The surface this nanobody covers on its target, a YCII-related domain-containing protein from Actinomycetes, is a proline-rich stretch running into a helix, together with a neighbouring loop. Much of it is nonpolar, with a few charged side chains.

Target sequence: MSQYLLSIYQPDGPVPDAEILKPIMRELGTLNEEMKAAGAWVFAAGLYPADTATVLRPQGDDVLITDGPFTEGKEHLGGFTVVDVDDLDAALGWARRLAKIVTLPVEVRPFQH

Starting nanobody: EVQLVESGGRLVRTGGSLRLSCAASGFTSSIFVMGWFRQAPGKEREVVAAIFWDDSHTWHADFVKGRFTISRDNAKNTVYLQMNSLKPEDTAVYYCAAKKNGPYLAEGDVDYWGQGTQVTVSS

Predicted structure:
């Protein structure tokens, strides 16, 4: 059993209202329950938009604090799921379903354990 | 095959109004969101407004709020952008865009682009 981080990346641009997202959130809830039933689910959370982020950067003996996301890129981390599964192929199986439901890119990265 | 054809771009004076149209042909029932992007000379293409499949949910960029309104004709596959109180900085090529599967309309994730229509706002 190995743990994998499934990261959902969200683009800048139009923010769908809750009513538009409701069917996606329902399907995501169903997927999470399936993951739990299979013993694969560890933790999942959505994040507020990237413009709510704060970045702290070490500079000499000091730490600079700035508002906004870490990168200036057009896609930012929007949420994640941690899964505990046998191998990468199993993680990719869950990630493929996740990506289809949210209609967003999903990055799969193994934990160092 | 979905095709998007923009029309209505022209030269207008500052403070004037203009309505752009985007006619979709070859439409299937799978278009989730449509919208307008614009690209000014030397600038990156930016999203201006979006309208979702239910016609009642819309989004407008802050730089056009209160001035531009996106809408759709219930009986037709036509999306409009009503542009009021036009400024010289609104000068750009305006592109219609559509996303087939999902509510997220971003330049790198657009399924269909129109050819663009030029809007020029003179002083």
């Amino acid at each position: 059993m190995s743990q994998y981080l499934l990261s959902i990346y969200q683009p800048d641009g139009p923010v769908p209202d809750a009513e538009i997202l409701k069917p996606i959130m329902r399907e995501l809830g169903t997927l999470n329950e399936e993951m739990k039933a299979a013993g694969a689910w560890v933790f999942a959370a959505g994040l507020y938009p990237a413009d709510t982020a704060t970045v702290l950067r070490p500079q000499g003996d000091d730490v600079l604090i700035t508002d906004g996301p870490f990168t200036e890129g057009k896609e930012h981390l929007g949420g994640f799921t941690v899964v505990d599964v046998d191998d990468l192929d199993a993680a990719l199986g869950w990630a493929r379903r996740l990506a289809k439901i949210v209609t967003l890119p999903v990055e799969v990265r193994p934990f160092q354990h | 095959e979905v095709q998007l054809v923009e029309s209505g771009g022209r030269l207008v004076r500052t403070g004037g109004s203009l309505r752009l149209s985007c006619a979709a042909s070859g439409f299937t029932s799978s278009i989730f969101v449509m919208g307008w992007f614009r690209q000014a000379p030397g600038k990156e293409r930016e999203v201006v407004a979006a309208i979702f499949w239910d016609d009642s949910h819309t989004w407008h960029a802050d730089f056009v709020k209160g001035r531009f309104t996106i809408s759709r004709d219930n009986a037709k596959n036509t999306v409009y952008l009503q542009m009021n109180s036009l400024k010289p900085e609104d000068t750009a090529v305006y592109y219609c865009a559509a996303k087939k599967n999902g509510p997220y309309l971003a330049e790198g994730d657009v399924d269909y682009w129109g050819q663009g229509t030029q809007v020029t706002v003179s002083s």

All structures here are models, and every effect on binding is predicted from them, not measured. Residues are numbered sequentially along each chain, not by an antibody scheme.

Initially, the binder's CDR2 lies along the target from Gly13 to Ile20, while CDR3 reaches target Pro11, Pro16, Ile24 and Leu104. Each round makes replacements in the current lead, the best nanobody so far, and is judged against it.

## Round 1

What happens with Trp59→Val in CDR2, plus Ala106→Leu and Asp109→Gln in CDR3?

Result: Predicted binding is greatly reduced, and no reliable pose emerges. Valine probably cannot cover target Gly13 and Pro14 as tryptophan does, and leucine may crowd target Pro11, but the effects cannot be separated.

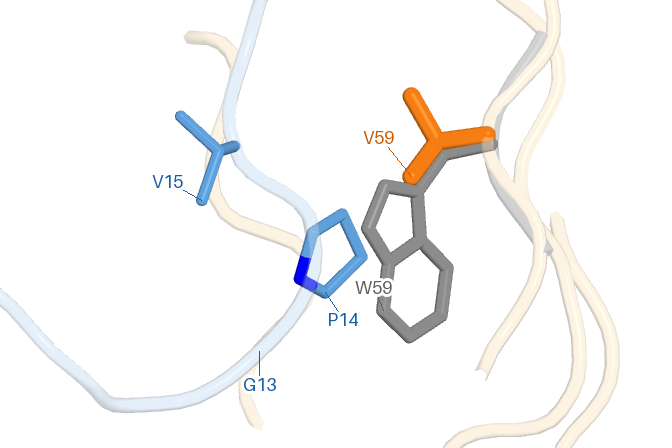
Trp59→Val is overlaid on the earlier pose, with the old side chain gray, the new one orange, and target Gly13, Pro14 and Val15 blue. Here and below, any dashes link polar atoms that lie close in one sampled model; the text goes by what most predictions agree on, which may be fewer bonds.

## Round 2

How does Gly102→Ser in CDR3 fare?

Result: It outperforms the start in silico and becomes the current lead. Glycine only grazes target Thr103, whereas serine rests against it and forms a hydrogen bond. A small polar side chain seems well matched to the threonine.

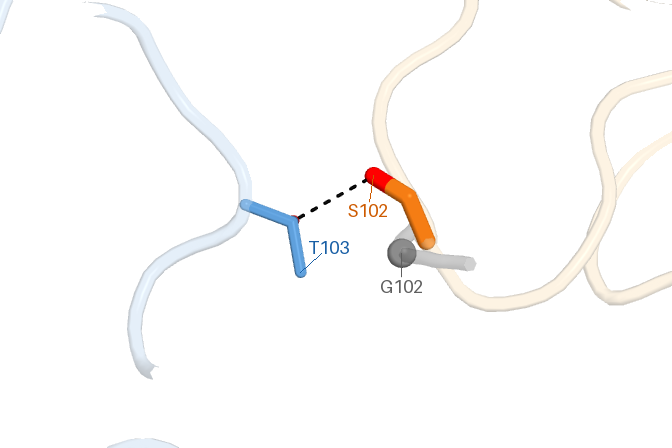
Gly102→Ser is shown beside target Thr103.

## Round 3

What about His57→Ser in CDR2 with Pro103→Ile in CDR3?

Result: Predicted affinity falls. Ser57 keeps a hydrogen bond to target Asp17 but loses histidine's packing there, while Ile103 meets target Pro16, Ile20 and Ile24 just as proline does. The cost may lie in the lost packing or a less rigid loop.

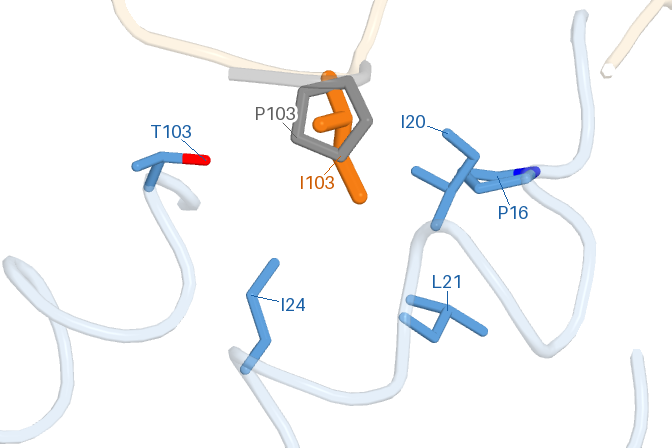
Pro103→Ile faces target Pro16, Ile20 and Ile24.

## Round 4

What do larger rings do, with Phe52→Trp in CDR2 and Tyr104→Trp in CDR3?

Result: The modelled interaction gets stronger, and both replacements are kept. Trp52 retains target Pro16 and Ile20 and extends to Pro14 and Val15. Trp104 adds target Gln10 and Leu21, plus a hydrogen bond to the backbone of target Val102. Broad rings plausibly suit this proline-rich surface, though neither is tested alone.

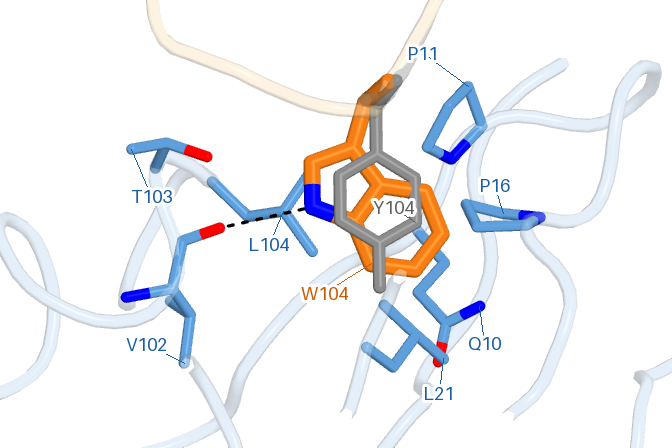
Tyr104→Trp sits among target Gln10, Pro11, Pro16, Leu21, Val102 and Leu104.

## Round 5

What follows from Phe32→Asp in CDR1, together with Trp59→Tyr and Pro103→Trp?

Result: The variant underperforms badly in silico and cannot be placed with confidence. Aspartate would put a charge beside nonpolar target Ile20, tyrosine offers a smaller ring, and tryptophan may overfill proline's space.

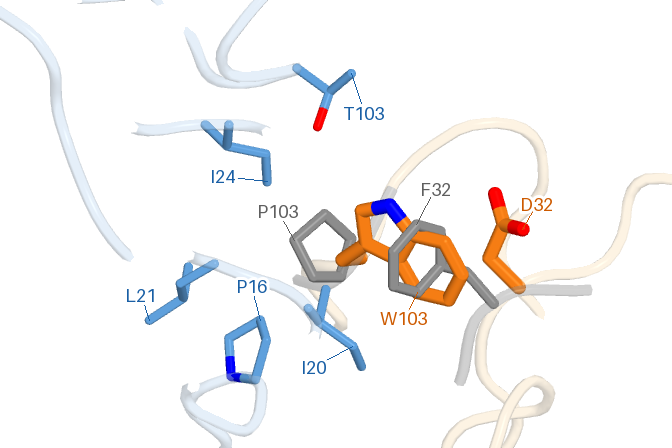
Pro103→Trp and Phe32→Asp appear with target Pro16, Ile20 and Ile24.

## Round 6

How do Trp52→Phe, Pro103→Gly and Leu105→Phe work together?

Result: Predicted affinity falls steeply, leaving the pose uncertain. Earlier leads accommodate Phe52, so suspicion leans toward CDR3, where glycine removes proline's ring and phenylalanine adds bulk near target Pro14.

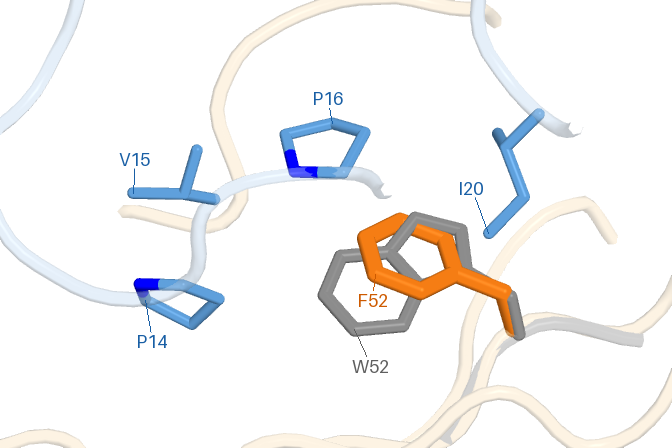
Trp52→Phe is laid onto the earlier pose beside target Pro14, Val15, Pro16 and Ile20.

## Round 7

What if Asp54→Ser in CDR2 accompanies Trp104→Tyr?

Result: Predicted binding is about unchanged, and the current lead stays. Ser54 merely brushes target Ile20. Tyr104 holds target Pro16 and Leu104 but gives up tryptophan's other contacts, including the backbone hydrogen bond. Either those add little or serine compensates.

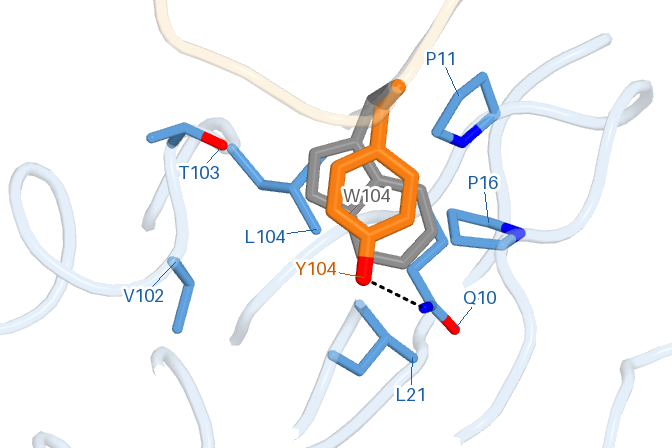
Trp104→Tyr is drawn with target Gln10, Pro11, Pro16, Leu21, Val102 and Leu104.

## Round 8

And what does Asp54→Ser do alone?

Result: Predicted affinity holds roughly steady, so serine is not adopted. Aspartate has no lasting target contact, and serine hardly reaches target Ile20. Compensation in round 7 therefore looks unlikely, suggesting that binder position 104 accepts either ring.

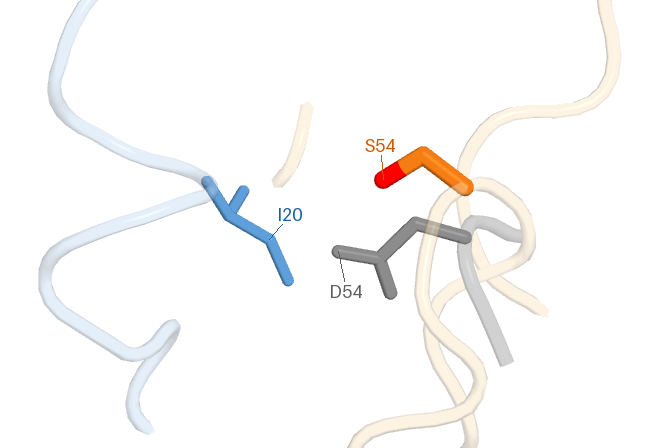
Asp54→Ser is shown near target Ile20.

## Round 9

Where do Asp54→Tyr, Trp59→Asn and Pro103→Leu take the design?

Result: The modelled interaction gets much weaker, with no dependable pose. Small, polar asparagine is probably a poor cover for target Gly13 and Pro14, and leucine may disturb the fit of CDR3 against the target helix.

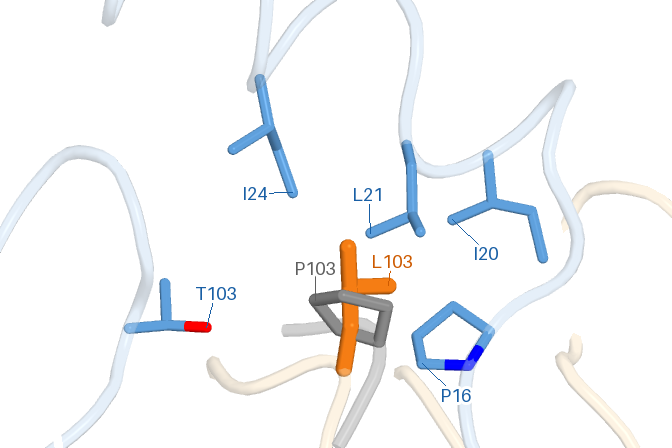
Pro103→Leu appears beside target Pro16, Ile20 and Ile24.

## Round 10

What is the effect of removing a CDR2 charge with Asp55→Asn?

Result: The variant roughly ties in silico and is set aside. Unlike aspartate, asparagine hydrogen-bonds to target Asp17 and leans on target Ile20. However, binder His57 loses its own contact with that isoleucine, which may cancel the gain.

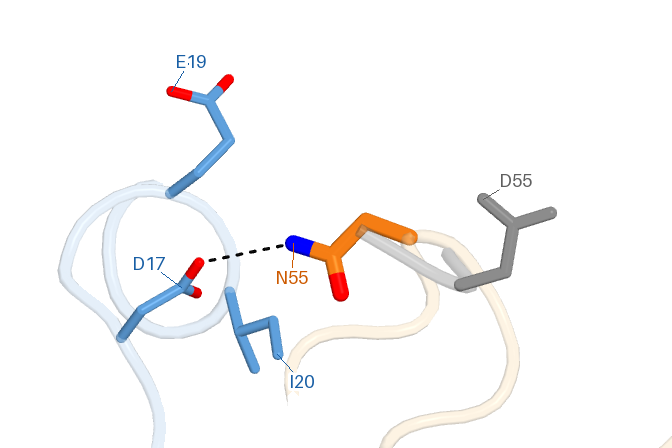
Asp55→Asn faces target Asp17, Glu19 and Ile20.

## Round 11

What happens when Phe32→Ile joins Asp54→Ser and Asp55→Asn?

Result: Predicted binding is improved, and all three enter the current lead. Asn55 hydrogen-bonds to target Asp17 and Glu19 and lies against target Ile20, which Ser54 skims and binder residues 32 and 57 release. Shedding two negative charges near an acidic patch may help. Still, neither removal helps alone and Phe32→Ile is never isolated, so the credit belongs to the combination.

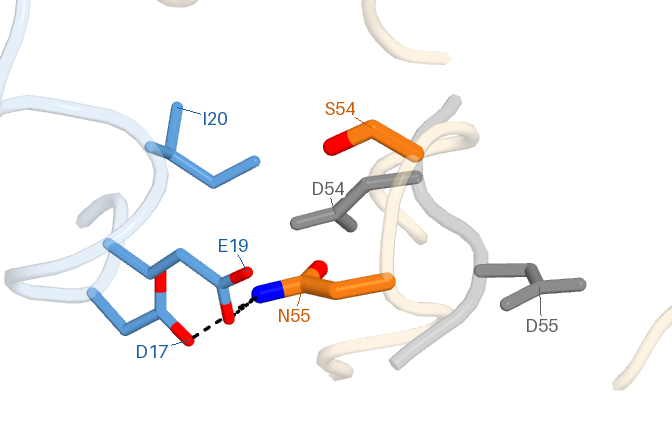
Asp55→Asn and Asp54→Ser are drawn with target Asp17, Glu19 and Ile20.

## Round 12

How does the interface respond to Ala50→Tyr, Ser54→Arg and Leu105→Asn?

Result: Predicted affinity drops sharply, and the binder's placement is unclear. Ala50 in CDR2 already sits against target Pro14, so tyrosine may not fit. The other two positions make only glancing contact in the current lead, but could also contribute.

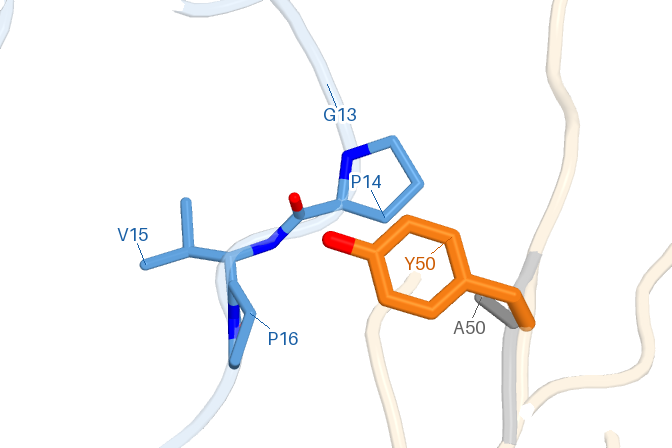
Ala50→Tyr is superimposed on the earlier pose by target Gly13, Pro14, Val15 and Pro16.

## Round 13

What comes of Ser54→Val with Ser102→Gln?

Result: The pair underperforms in silico. Valine, like serine, scarcely meets target Ile20. Gln102 still touches target Thr103 but loses the hydrogen bond, perhaps because it is too long. A new bond from binder Trp104 to that threonine apparently does not compensate.

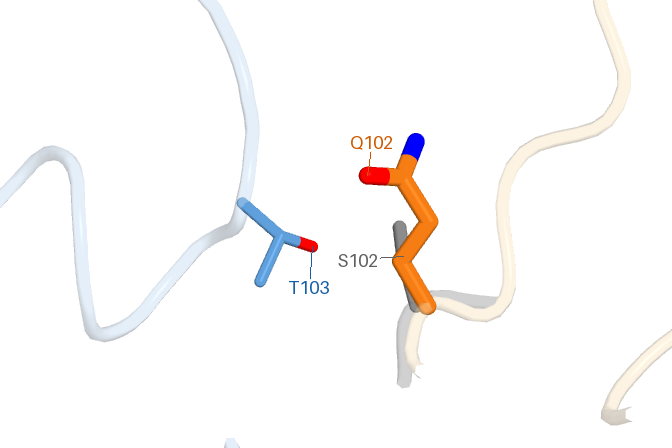
Ser102→Gln sits next to target Thr103.

## Round 14

How do Ala50→His, Asn55→Trp and Ser102→Arg fare?

Result: Predicted binding is severely reduced, without a trustworthy pose. All three add bulk, which could crowd target Pro14 and disrupt the hydrogen bonds to target Asp17, Glu19 and Thr103.

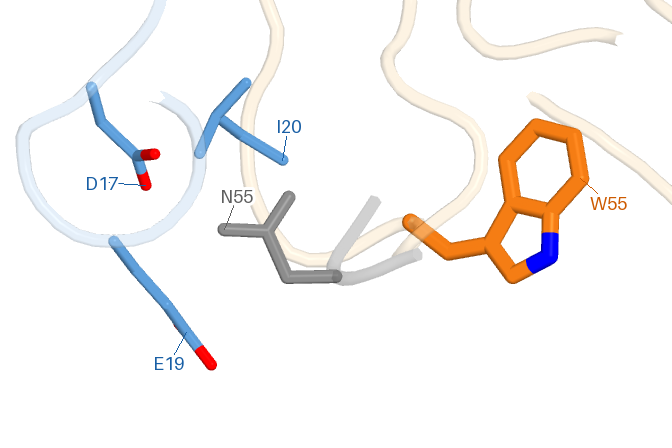
Asn55→Trp is overlaid on the earlier pose near target Asp17, Glu19 and Ile20.

## Round 15

What about the aliphatic replacements Trp52→Leu, His57→Leu and Ala106→Val?

Result: The modelled interaction becomes far weaker, and its geometry is unresolved. Leucine lacks both Trp52's broad face and His57's ability to hydrogen-bond to the backbone of target Val15, while valine may crowd target Pro11. Nonpolar character alone seems insufficient.

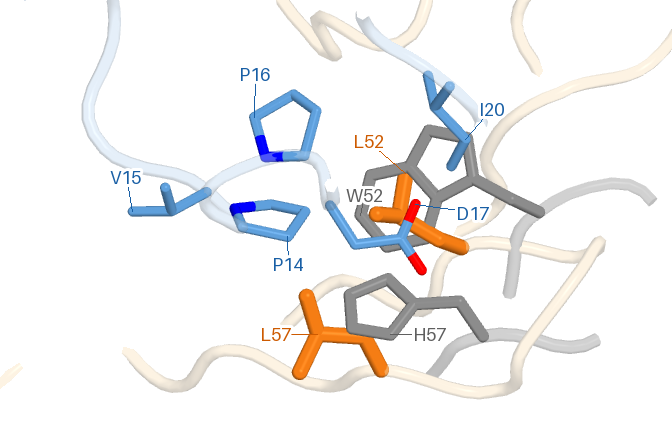
Trp52→Leu and His57→Leu appear with target Pro14, Val15, Pro16, Asp17 and Ile20.

## Round 16

What do Asn55→Met, Trp59→Leu and Pro103→Tyr produce?

Result: This variant underperforms by a wide margin in silico and finds no convincing pose. Possible costs include Asn55's hydrogen bonds, Trp59's bond to the backbone of target Gly13, and proline's fit against the target helix.

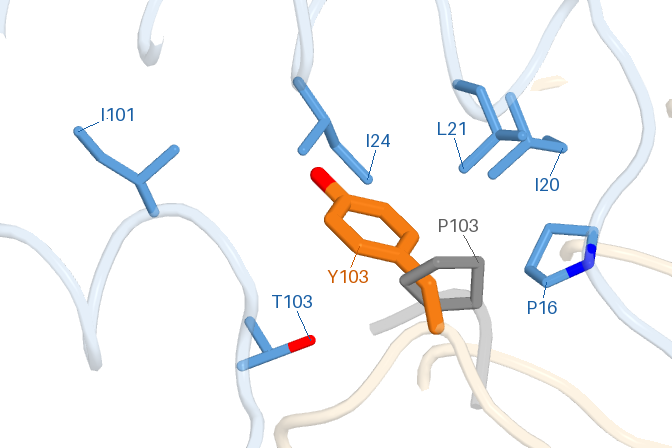
Pro103→Tyr is shown among target Pro16, Ile20, Leu21 and Ile24.

## Round 17

What does Pro103→Leu do by itself?

Result: Predicted affinity falls a long way. Leucine keeps target Ile20 and Ile24 but loses Pro16, and binder Ser102 no longer nestles against target Thr103. Proline probably both fills this spot and shapes the loop, which may partly explain the other variants that replace it.

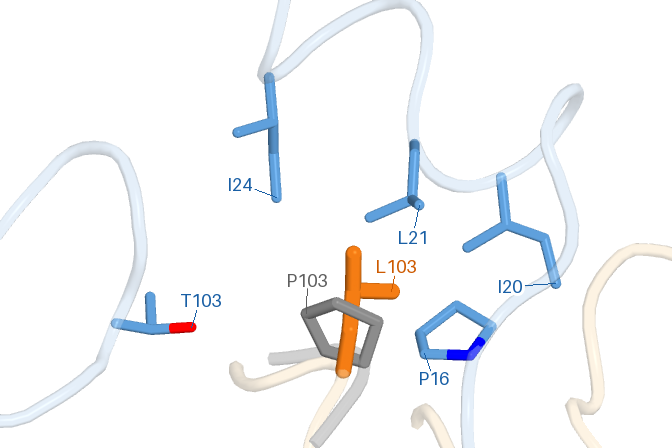
Pro103→Leu is drawn with target Pro16, Ile20, Ile24 and Thr103.

## Round 18

How does Asn55→Phe combine with Ser102→His?

Result: Predicted binding is much reduced. Phe55 lies against target Glu19 and Ile20, and His102 against target Thr103, but both positions lose their hydrogen bonds. Gains elsewhere, including a salt bridge from binder Glu107 to target Lys74, seem unable to offset this.

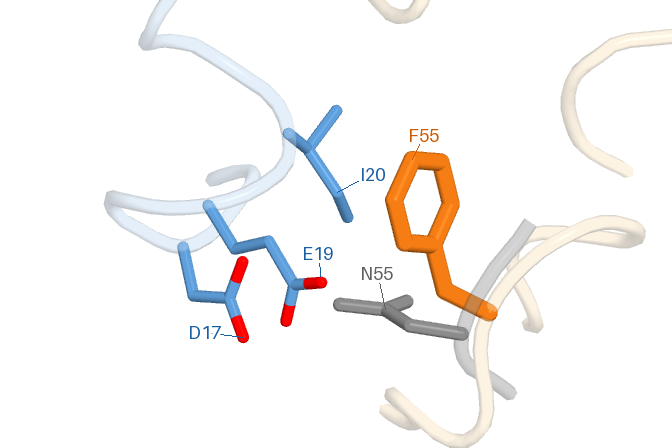
Asn55→Phe faces target Asp17, Glu19 and Ile20.

## What the predictions favor

The best design is the lead from round 11, which far outperforms the start in silico. It carries Phe32→Ile, Phe52→Trp, Asp54→Ser, Asp55→Asn, Gly102→Ser and Tyr104→Trp.

Final nanobody: EVQLVESGGRLVRTGGSLRLSCAASGFTSSIIVMGWFRQAPGKEREVVAAIWWSNSHTWHADFVKGRFTISRDNAKNTVYLQMNSLKPEDTAVYYCAAKKNSPWLAEGDVDYWGQGTQVTVSS

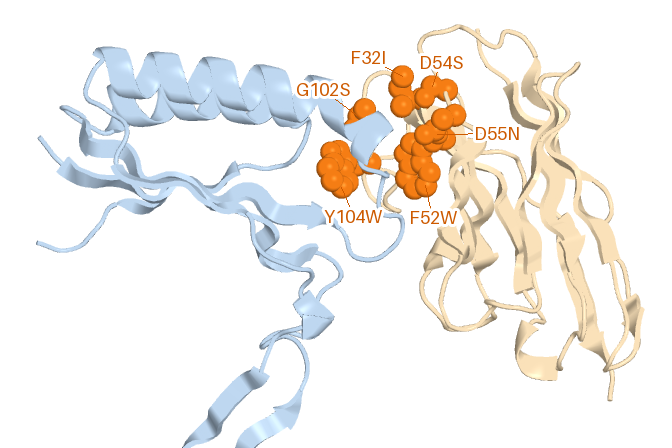
The final complex shows the target in pale blue and the binder in pale orange, with side chains that differ from the start as orange spheres.

The predictions favor aromatic rings over the target's proline-rich stretch: binder Trp52, His57 and Trp59, with tryptophan or tyrosine at 104. Against the target helix they favor the compact, rigid Pro103 of CDR3. Modest polar side chains complete the fit, with binder Ser102 bonding to target Thr103, and Asn55, in company with Ile32 and Ser54, bonding to target Asp17 and Glu19. In the framework, Glu44 pairs with target Lys74 and Val47 rests on target Pro14.

The clearest thing to avoid in the binder is replacing Pro103. On the less direct evidence of combined replacements, the predictions also discourage shrinking the rings at 52, 57 and 59, enlarging Ala50 or Ala106, and trading the hydrogen bonds at 55 and 102 for bulk.